Designing a minibinder against an archease

How can a small protein grip a surface where exposed leucines lie among acidic and basic side chains? It has to cover the nonpolar groups without leaving charges or backbone groups short of partners. That is the problem at this site on archease from the TACK group of archaea. Every structure and binding effect described here is a computed prediction, not a measurement.

Target sequence: MVSMTGGYRFLPHTADIKVEAWGSDLEEAFKYAGIAFSDIIVDVSKVKKKLSREFDADGGDIQELLYNFIERLILFVDLENIIFSDFNIDMKKASTYILNCTAYGDYIDPDIHGYKTLVKAITYHEMEIIEMPEKILIRYVVDI

Starting binder: QLSISLEQLLAALARLEEHFRYFLENGPPGLSREQLVDHYEASVERVIRIYLESQARQRRRERRRRRRQ

Here is the predicted structure of the unmutated complex.
């Protein structure tokens, strides 16, 4: 069994930023999707785990769950000026898909973290969830 | 579901304005002024929407409580 196989990278895109993130299961893939979101905005390697936040997201399918998860991260930036470098995610399927998350990070400080760009919104355009026997692949696009 | 108070809304709006002014002078490379304005508008709309949805939920809870009295 292979563990700790998650990761992310940015894909070429004409006008926006496209993320590809992966893991051995949905929770790990979503973790790296969240880290990638932060790395769009700041240098995520500079974000220490000085605080944490707990939150939930749900969706009728996995794409909606991903959309709502990333949208909540956008809200943390807008409402609290907070960016995260790590995530502990639990998912379950009941009547909907439910995600429970503890996220770790810091208040954004431009002098420490450096703004790379801004994220206006996540879109469903070109969003993909590809389930393979031992790997989950996620792709999503954000407007900048 | 996220809920915020009026005080939290006003604090968020103040921070968004401060960040917008910062970005106009020190903005990320590759973003135009028009893009910065668009981002500011989107962020402001988002936080106001969250506040208004919170108030609608609070008013519904208050109506249910009064009916039980």
């Amino acid at each position: 069994m292979v563990s700790m196989t998650g990761g992310y990278r940015f894909l070429p895109h004409t006008a926006d930023i496209k993320v590809e993130a992966w893991g051995s299961d949905l929770e790990e893939a979503f973790k790296y999707a969240g880290i990638a979101f932060s790395d769009i905005i700041v240098d995520v390697s500079k974000v220490k785990k000085k605080l944490s936040r707990e939150f939930d997201a749900d969706g009728g399918d996995i794409q909606e769950l991903l959309y709502n998860f990333i949208e909540r991260l956008i809200l943390f930036v807008d409402l609290e000026n907070i960016i995260f470098s790590d995530f502990n995610i639990d998912m379950k399927k009941a009547s909907t898909y439910i995600l429970n998350c503890t996220a770790y990070g810091d208040y954004i400080d431009p002098d420490i973290h450096g703004y790379k760009t801004l994220v206006k919104a996540i879109t469903y355009h070109e969003m993909e969830i590809i389930e393979m026997p031992e790997k989950i692949l996620i792709r999503y696009v954000v407007d900048i | 579901q996220l809920s915020i108070s009026l005080e939290q809304l006003l604090a968020a709006l103040a921070r968004l304005e401060e960040h917008f002014r910062y970005f106009l002078e020190n903005g990320p490379p590759g973003l135009s002024r028009e893009q910065l304005v668009d981002h500011y508008e989107a962020s402001v709309e988002r936080v106001i929407r969250i506040y208004l949805e919170s108030q609608a939920r609070q008013r519904r809870r208050e109506r249910r409580r009064r009916r039980r009295q």

The binder has two helices and 69 residues. Residue numbers above 69 belong to the target, and lower ones to the binder unless stated otherwise. Each round mutates the reference, meaning the best design so far.

Round 1. Arg15 hydrogen-bonds to the Leu79 backbone, and Ser43 to Asp78. Arg46, in the second helix, forms a salt bridge with Asp78, lies against Ile74 and Leu75, and hydrogen-bonds to the Lys120 backbone. What does R15N+S43H+R46N do? Result: Computed binding goes down sharply. The binder shifts, with Asn15 against Asn81, His43 against Leu118, Val119 and Lys120, and Asn46 lacking a steady partner. Losing the polar bonds to Asp78 is a likely cost, though the mutations cannot be separated here.

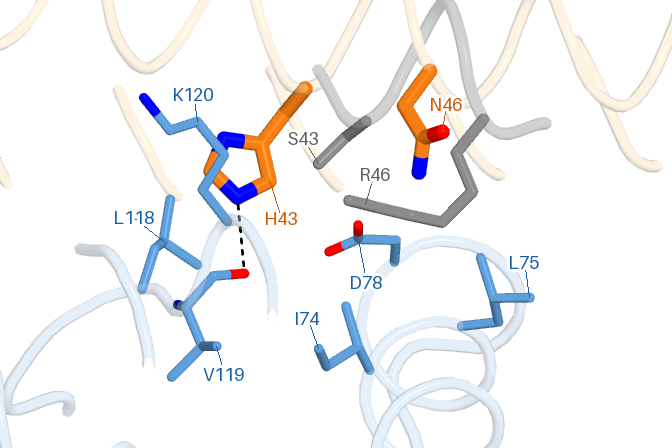
R46N and S43H near target Ile74, Leu75, Asp78 and Lys120, with old side chains gray, new ones orange and target residues blue. Here and below, any dashes link polar atoms that lie close in one sampled model; some don't hold up in repeat predictions, and the text doesn't count them.

Round 2. What if R46E alone reverses the charge that pairs with Asp78? Result: The mutant is a far poorer predicted binder, and it cannot be placed reliably on the target. A carboxylate here probably meets repulsion from Asp78 and nearby Glu71.

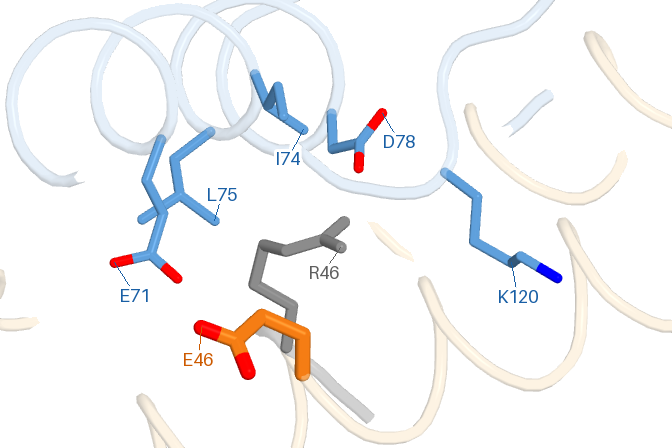
R46E with target Glu71, Ile74, Leu75, Asp78 and Lys120.

Round 3. Pro29, in the loop between the helices, grazes Lys116. In the second helix, Leu36 grazes Leu118 and Arg49 has no steady partner. How does P29V+L36Q+R49Y fare? Result: Predicted binding is reduced. Val29 still brushes Lys116, while Gln36 and Tyr49 make no lasting contact. Leu16 leaves Asp78, although His19 gains a hydrogen bond to Tyr115. Altered loop shape or helix packing may be responsible.

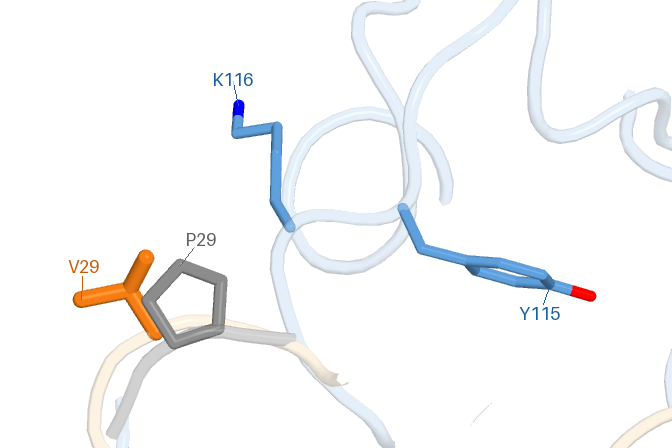
P29V beside target Tyr115 and Lys116.

Round 4. Arg21, in the first helix, has no steady contact with the target. Does R21E matter? Result: Predicted binding is improved, and this design becomes the reference. Glu21 also stays clear of the target, but Leu2 now reaches Leu75 and Arg15 reaches Asn81. The effect is presumably indirect, perhaps through the binder's charge balance or the seating of this helix.

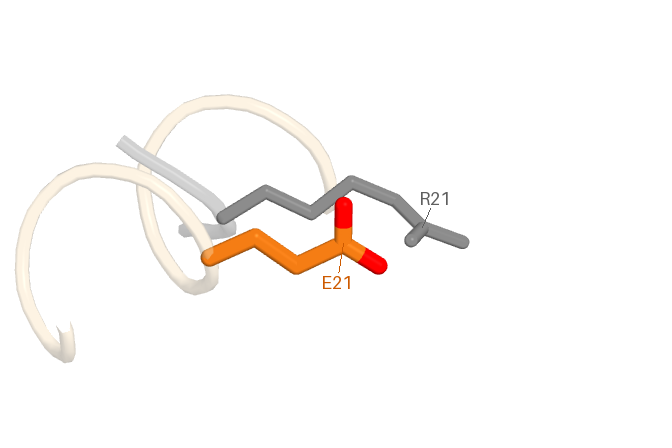
R21E, with no target residue near enough to show.

Round 5. Gln1 brushes the target's Asp56, Pro29 brushes Lys116, and loop residue Leu31 rests against Leu118 and Ile144. What follows from Q1K+P29W+L31M? Result: Computed binding goes down. Lys1 has no stable partner, Trp29 only skims Lys116 and Thr117, and Met31 keeps Leu118 while trading Ile144 for Thr117. The large ring seems to gain too little packing to repay the changes to the loop.

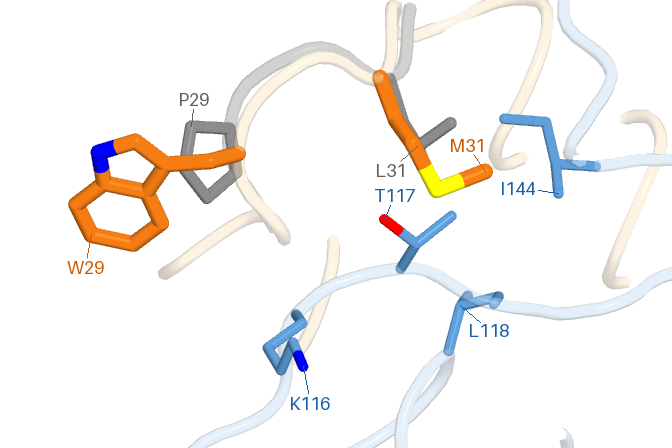
L31M and P29W with target Lys116, Thr117, Leu118 and Ile144.

Round 6. Given how lightly Pro29 touches Lys116, what does P29G do alone? Result: The mutation is predicted to be damaging. Gly29 makes no steady contact. Proline restricts the backbone, so it may hold the loop in a useful shape, which would also fit the rounds containing valine and tryptophan here.

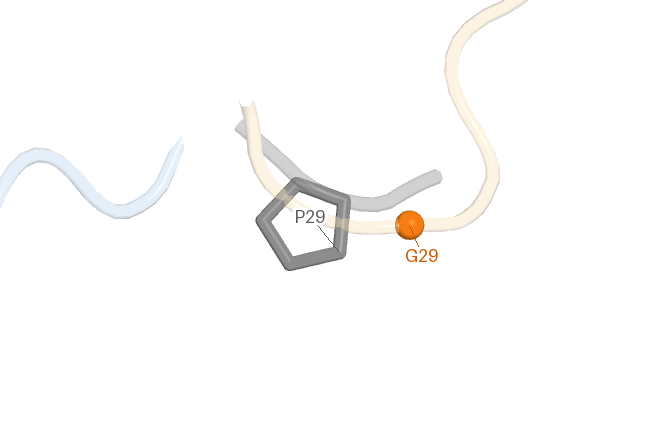
P29G, with no target residue close enough to draw.

Round 7. Phe23, in the first helix, lies against Tyr115 and Leu118, and Leu31 against Leu118 and Ile144. Asp38, in the second helix, grazes Lys120. What is the effect of F23A+L31F+D38P? Result: Predicted binding is greatly reduced, and no dependable bound arrangement emerges. Alanine removes an aromatic surface, phenylalanine may crowd the loop, and proline can disrupt a helix. Any of these could contribute.

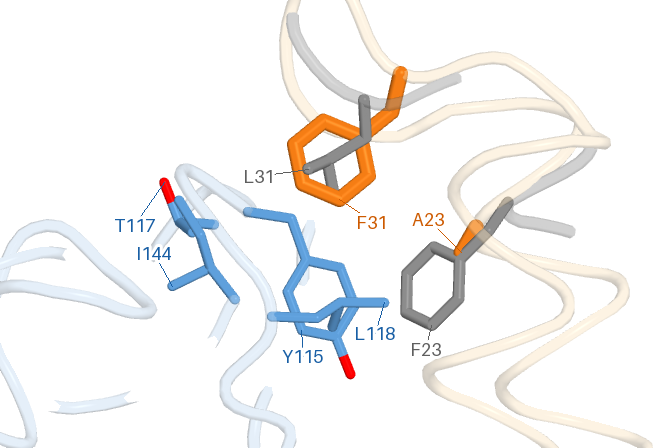
L31F and F23A with target Tyr115, Thr117, Leu118 and Ile144.

Round 8. R46K keeps the positive charge of the residue paired with Asp78. How does lysine compare? Result: The design is a much poorer predicted binder. Lys46 retains Leu75 and the hydrogen bond to the Lys120 backbone, but pairs with Glu71 instead of Asp78 and gives up Ile74. Charge alone appears insufficient: arginine's broad guanidinium group can donate hydrogen bonds to more widely spaced partners.

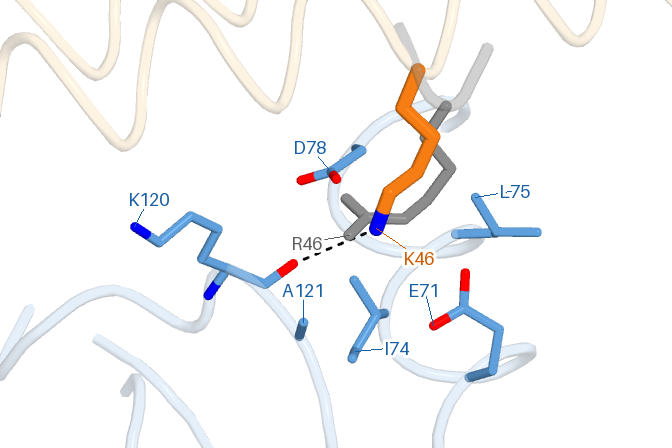
R46K among target Glu71, Ile74, Leu75, Asp78 and Lys120.

Round 9. Val47, in the second helix, sits against Asp78 and Leu79. What happens with V47A? Result: Computed binding drops steeply. Ala47 hardly reaches Leu79, while Ile4 loses Leu79 and Arg46 loses Ile74. Valine's methyl groups probably fill a space that also helps seat other interface residues.

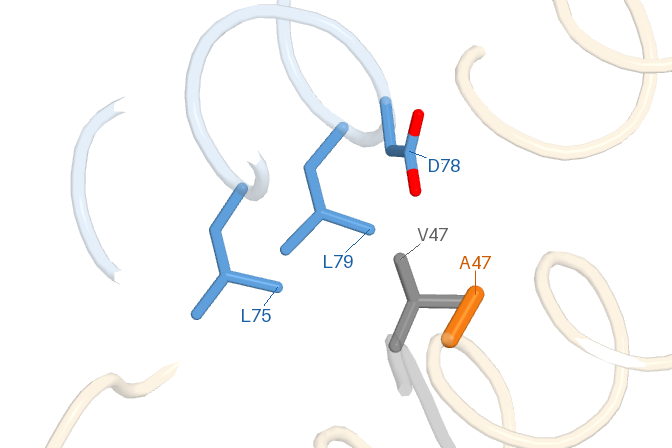
V47A facing target Leu75, Asp78 and Leu79.

Round 10. Near the N-terminus, Leu2 contacts Arg72 and Leu75. In the first helix, Gln8 has no steady partner and Leu16 meets Asp78. How does L2F+Q8N+L16R perform? Result: The combination is predicted to be severely damaging, leaving the binder's placement uncertain. Arginine might seem suited to Asp78, but it may not fit the space leucine occupies. The individual effects remain unresolved.

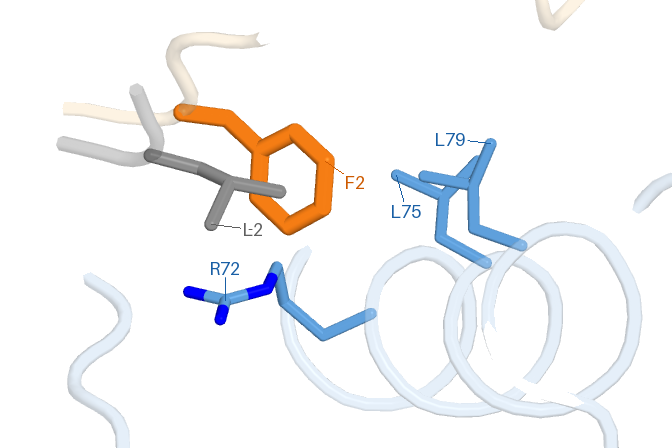
L2F near target Arg72, Leu75 and Leu79.

Round 11. Ala12 and His19, in the first helix, touch Leu79 and Asn81 respectively, and Asp38 skims Lys120. What does A12H+H19N+D38Q change? Result: Predicted binding is essentially unchanged, so the reference stays. His12 keeps Leu79, Asn19 hydrogen-bonds to the Asp78 backbone, and Gln38 still skims Lys120. Arg15 and Leu16 gain packing against Leu79, while Leu2 loses Leu75 and Ile4 loses Leu79. The gains and losses plausibly cancel.

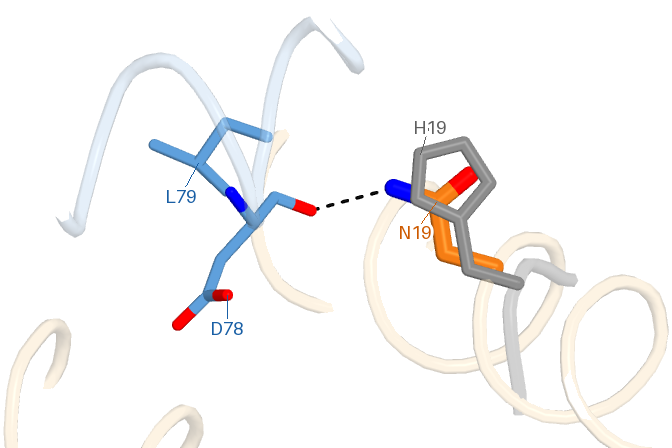
H19N near target Asp78 and Leu79, with the old binder overlaid on the new pose.

Round 12. Leu2 covers Arg72 and Leu75, Asp38 lies just within reach of Lys120, and Arg46 pairs with Asp78. What comes of L2V+D38E+R46M? Result: Computed binding goes far down. Val2 only brushes its partners, while Glu38 gains a salt bridge to Lys120. Met46 lies against Glu71, Ile74 and Leu75 without arginine's polar bonds, suggesting that nonpolar packing does only part of the job there.

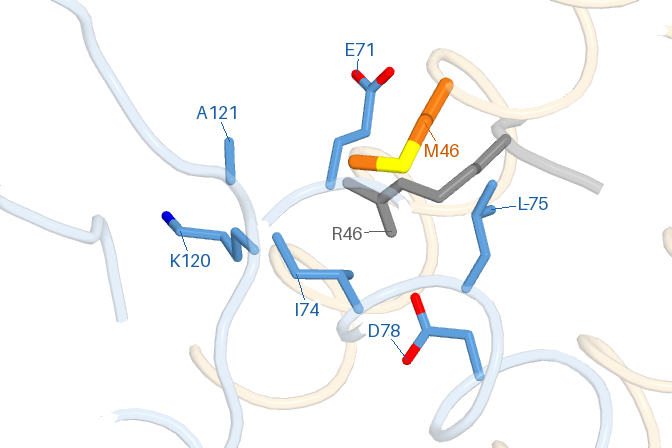
R46M with target Glu71, Ile74, Leu75, Asp78 and Lys120.

Round 13. How does L2P affect the N-terminal segment, where Leu2 rests on Arg72 and Leu75? Result: The mutant is a better predicted binder and becomes the reference, now carrying L2P+R21E. Pro2 keeps both partners, and His39 loses its packing against Lys120. These contacts do not explain the gain, though proline may make the segment less costly to order on binding.

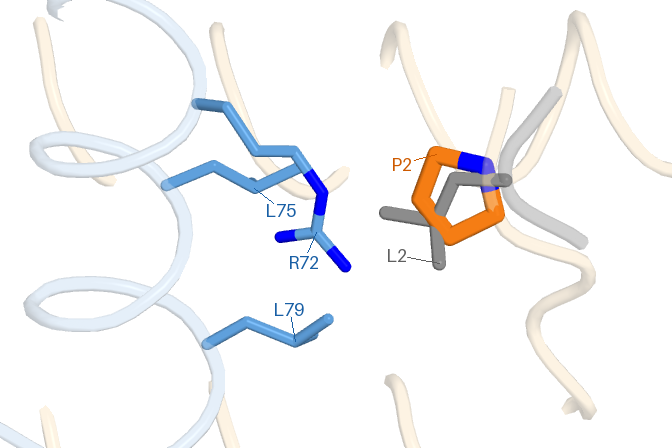
L2P beside target Arg72, Leu75 and Leu79.

Round 14. In this reference, Ile4 touches Leu79, Leu36 grazes Leu118, and Arg46 forms salt bridges with both Glu71 and Asp78. What does I4L+L36F+R46W do? Result: Predicted binding is greatly reduced, with no trustworthy model of the complex. Bulky, neutral tryptophan cannot form those salt bridges and is the likeliest cause, although it is not tested alone.

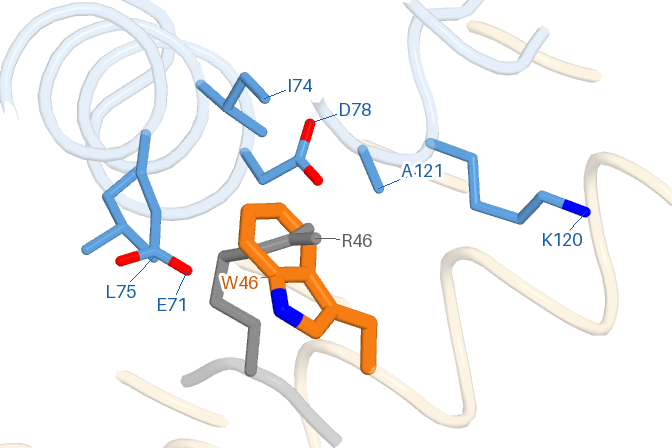
R46W near target Glu71, Ile74, Leu75, Asp78 and Lys120.

Round 15. Leu16 leans on Asp78. How does the shorter, beta-branched side chain of L16V fare? Result: It is predicted to be strongly damaging. Val16 merely grazes Leu79. Arg15 and His19 gain packing there, but Pro2 loses Arg72 and Leu75, and Ile4 loses Leu79. The first helix probably settles differently, at the expense of the N-terminal contacts.

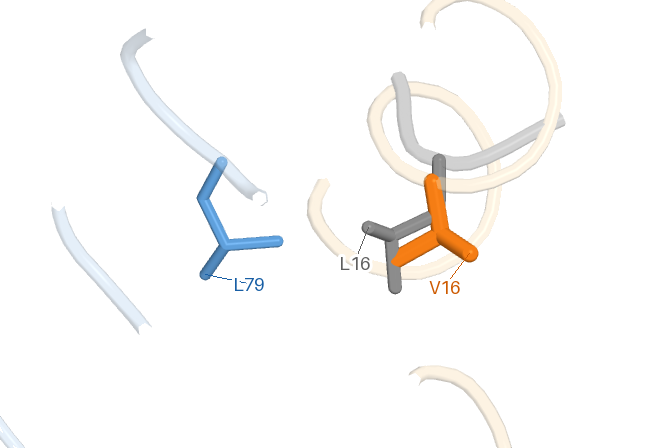
L16V near target Leu79, with the old binder superimposed on the new pose.

Round 16. Val47 contacts Asp78 and Leu79. What happens when V47F enlarges it? Result: Computed binding falls sharply. Phe47 keeps both partners, but His39 loses its hydrogen bond to the Val119 backbone, Ser43 its packing against Asp78, and Arg46 its contact with Ile74. Together with V47A, this suggests a space sized for valine, where a ring pushes neighboring contacts apart.

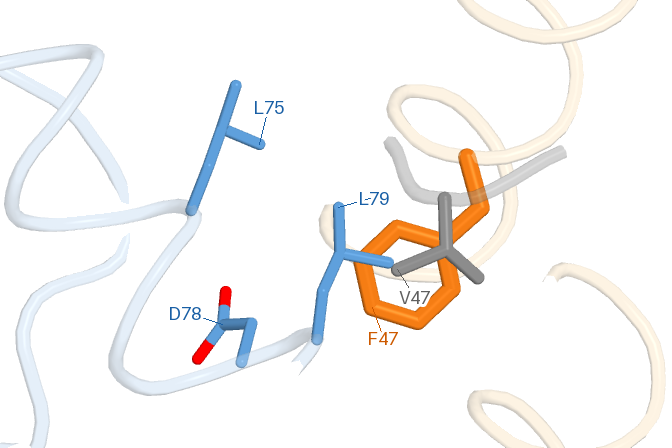
V47F facing target Leu75, Asp78 and Leu79.

Round 17. L16M replaces the leucine against Asp78 with an unbranched side chain of similar volume. What is the effect? Result: The design is a far poorer predicted binder. Met16 still touches Asp78, but Ser43 and Val47 no longer pack there, despite added contacts for Arg15 and His39. Since valine also fares badly, leucine's particular shape may position the helices around Asp78.

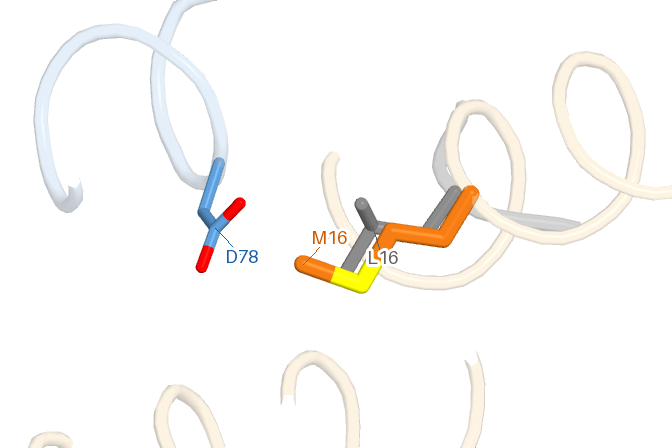
L16M beside target Asp78.

Round 18. Arg15 bonds to the Leu79 backbone and touches Asn81, Phe23 covers Tyr115 and Leu118, and Leu36 skims Leu118. How does R15W+F23L+L36Y compare? Result: Predicted binding is much reduced. Trp15 lies against Glu80 and Asn81 without the backbone bond, Leu23 keeps both partners, and Tyr36 has no steady contact. His39 also loses its bond to Val119. New packing apparently fails to replace these hydrogen bonds, though no single mutation can be blamed.

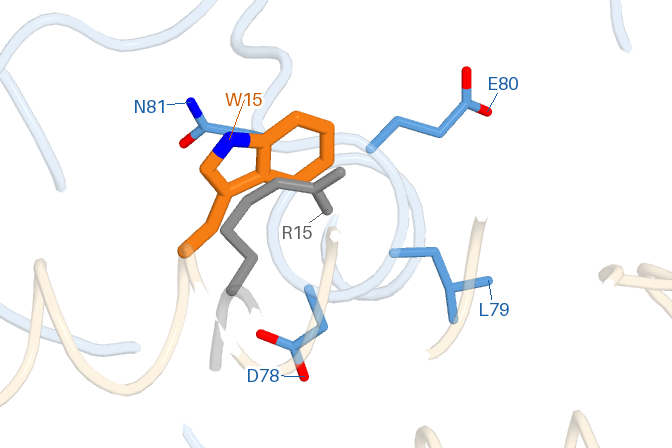
R15W with target Asp78, Leu79, Glu80 and Asn81.

Round 19. Ile4 touches Leu79, Glu17 in the first helix has no steady partner, and Ile50 in the second touches Leu75. What follows from I4V+E17R+I50A? Result: The combination is predicted to be advantageous and becomes the reference. Val4 and Ala50 keep the same partners with smaller side chains, and Arg17 makes no lasting contact. Less crowding or alanine's preference for helices could help, but the contacts identify neither the cause nor the responsible mutation.

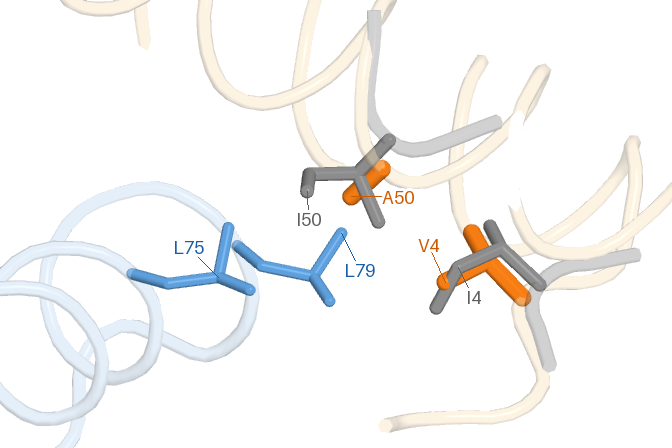
I4V and I50A with target Leu75 and Leu79.

The best design carries L2P+I4V+E17R+R21E+I50A. It is a far better predicted binder than the starting design, and its interface is modelled with confidence.

Final binder: QPSVSLEQLLAALARLREHFEYFLENGPPGLSREQLVDHYEASVERVIRAYLESQARQRRRERRRRRRQ

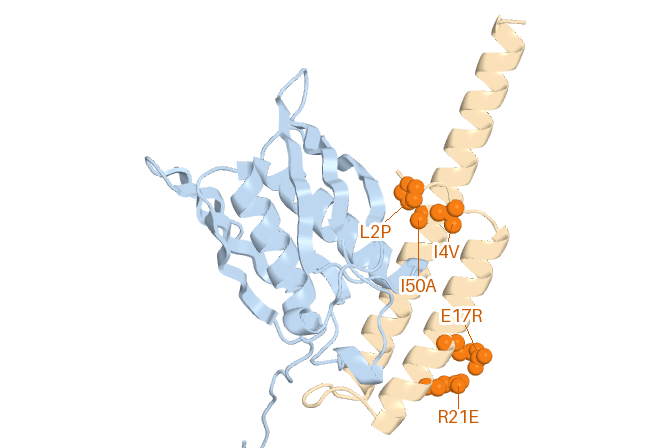
The final complex, with the target pale blue, the binder pale orange and side chains that differ from the start as orange spheres.

What does this target want from a binder? The predictions favor arginine at position 46, where it pairs with Glu71 and Asp78, covers Ile74 and Leu75, and bonds to the Lys120 backbone. Around Asp78 and Leu79, they favor nonpolar side chains of a particular shape: leucine at 16 and valine at 47. The best design also keeps hydrogen bonds from Ser43 to Asp78, from Arg15 to the Leu79 backbone and from His39 to the Val119 backbone, while Phe23, Pro28 and Leu31 cover the stretch from Tyr115 to Leu118. None of these supporting residues is tested alone.

The predicted gains come from the edges of the interface and beyond. Proline is favored at 2 and worth keeping at 29, glutamate is favored at 21, and smaller nonpolar residues at 4 and 50 do well in combination with Arg17. The predictions argue against replacing Arg46, even with lysine, against shrinking or enlarging Val47, against reshaping Leu16, and against loosening the loop between the helices.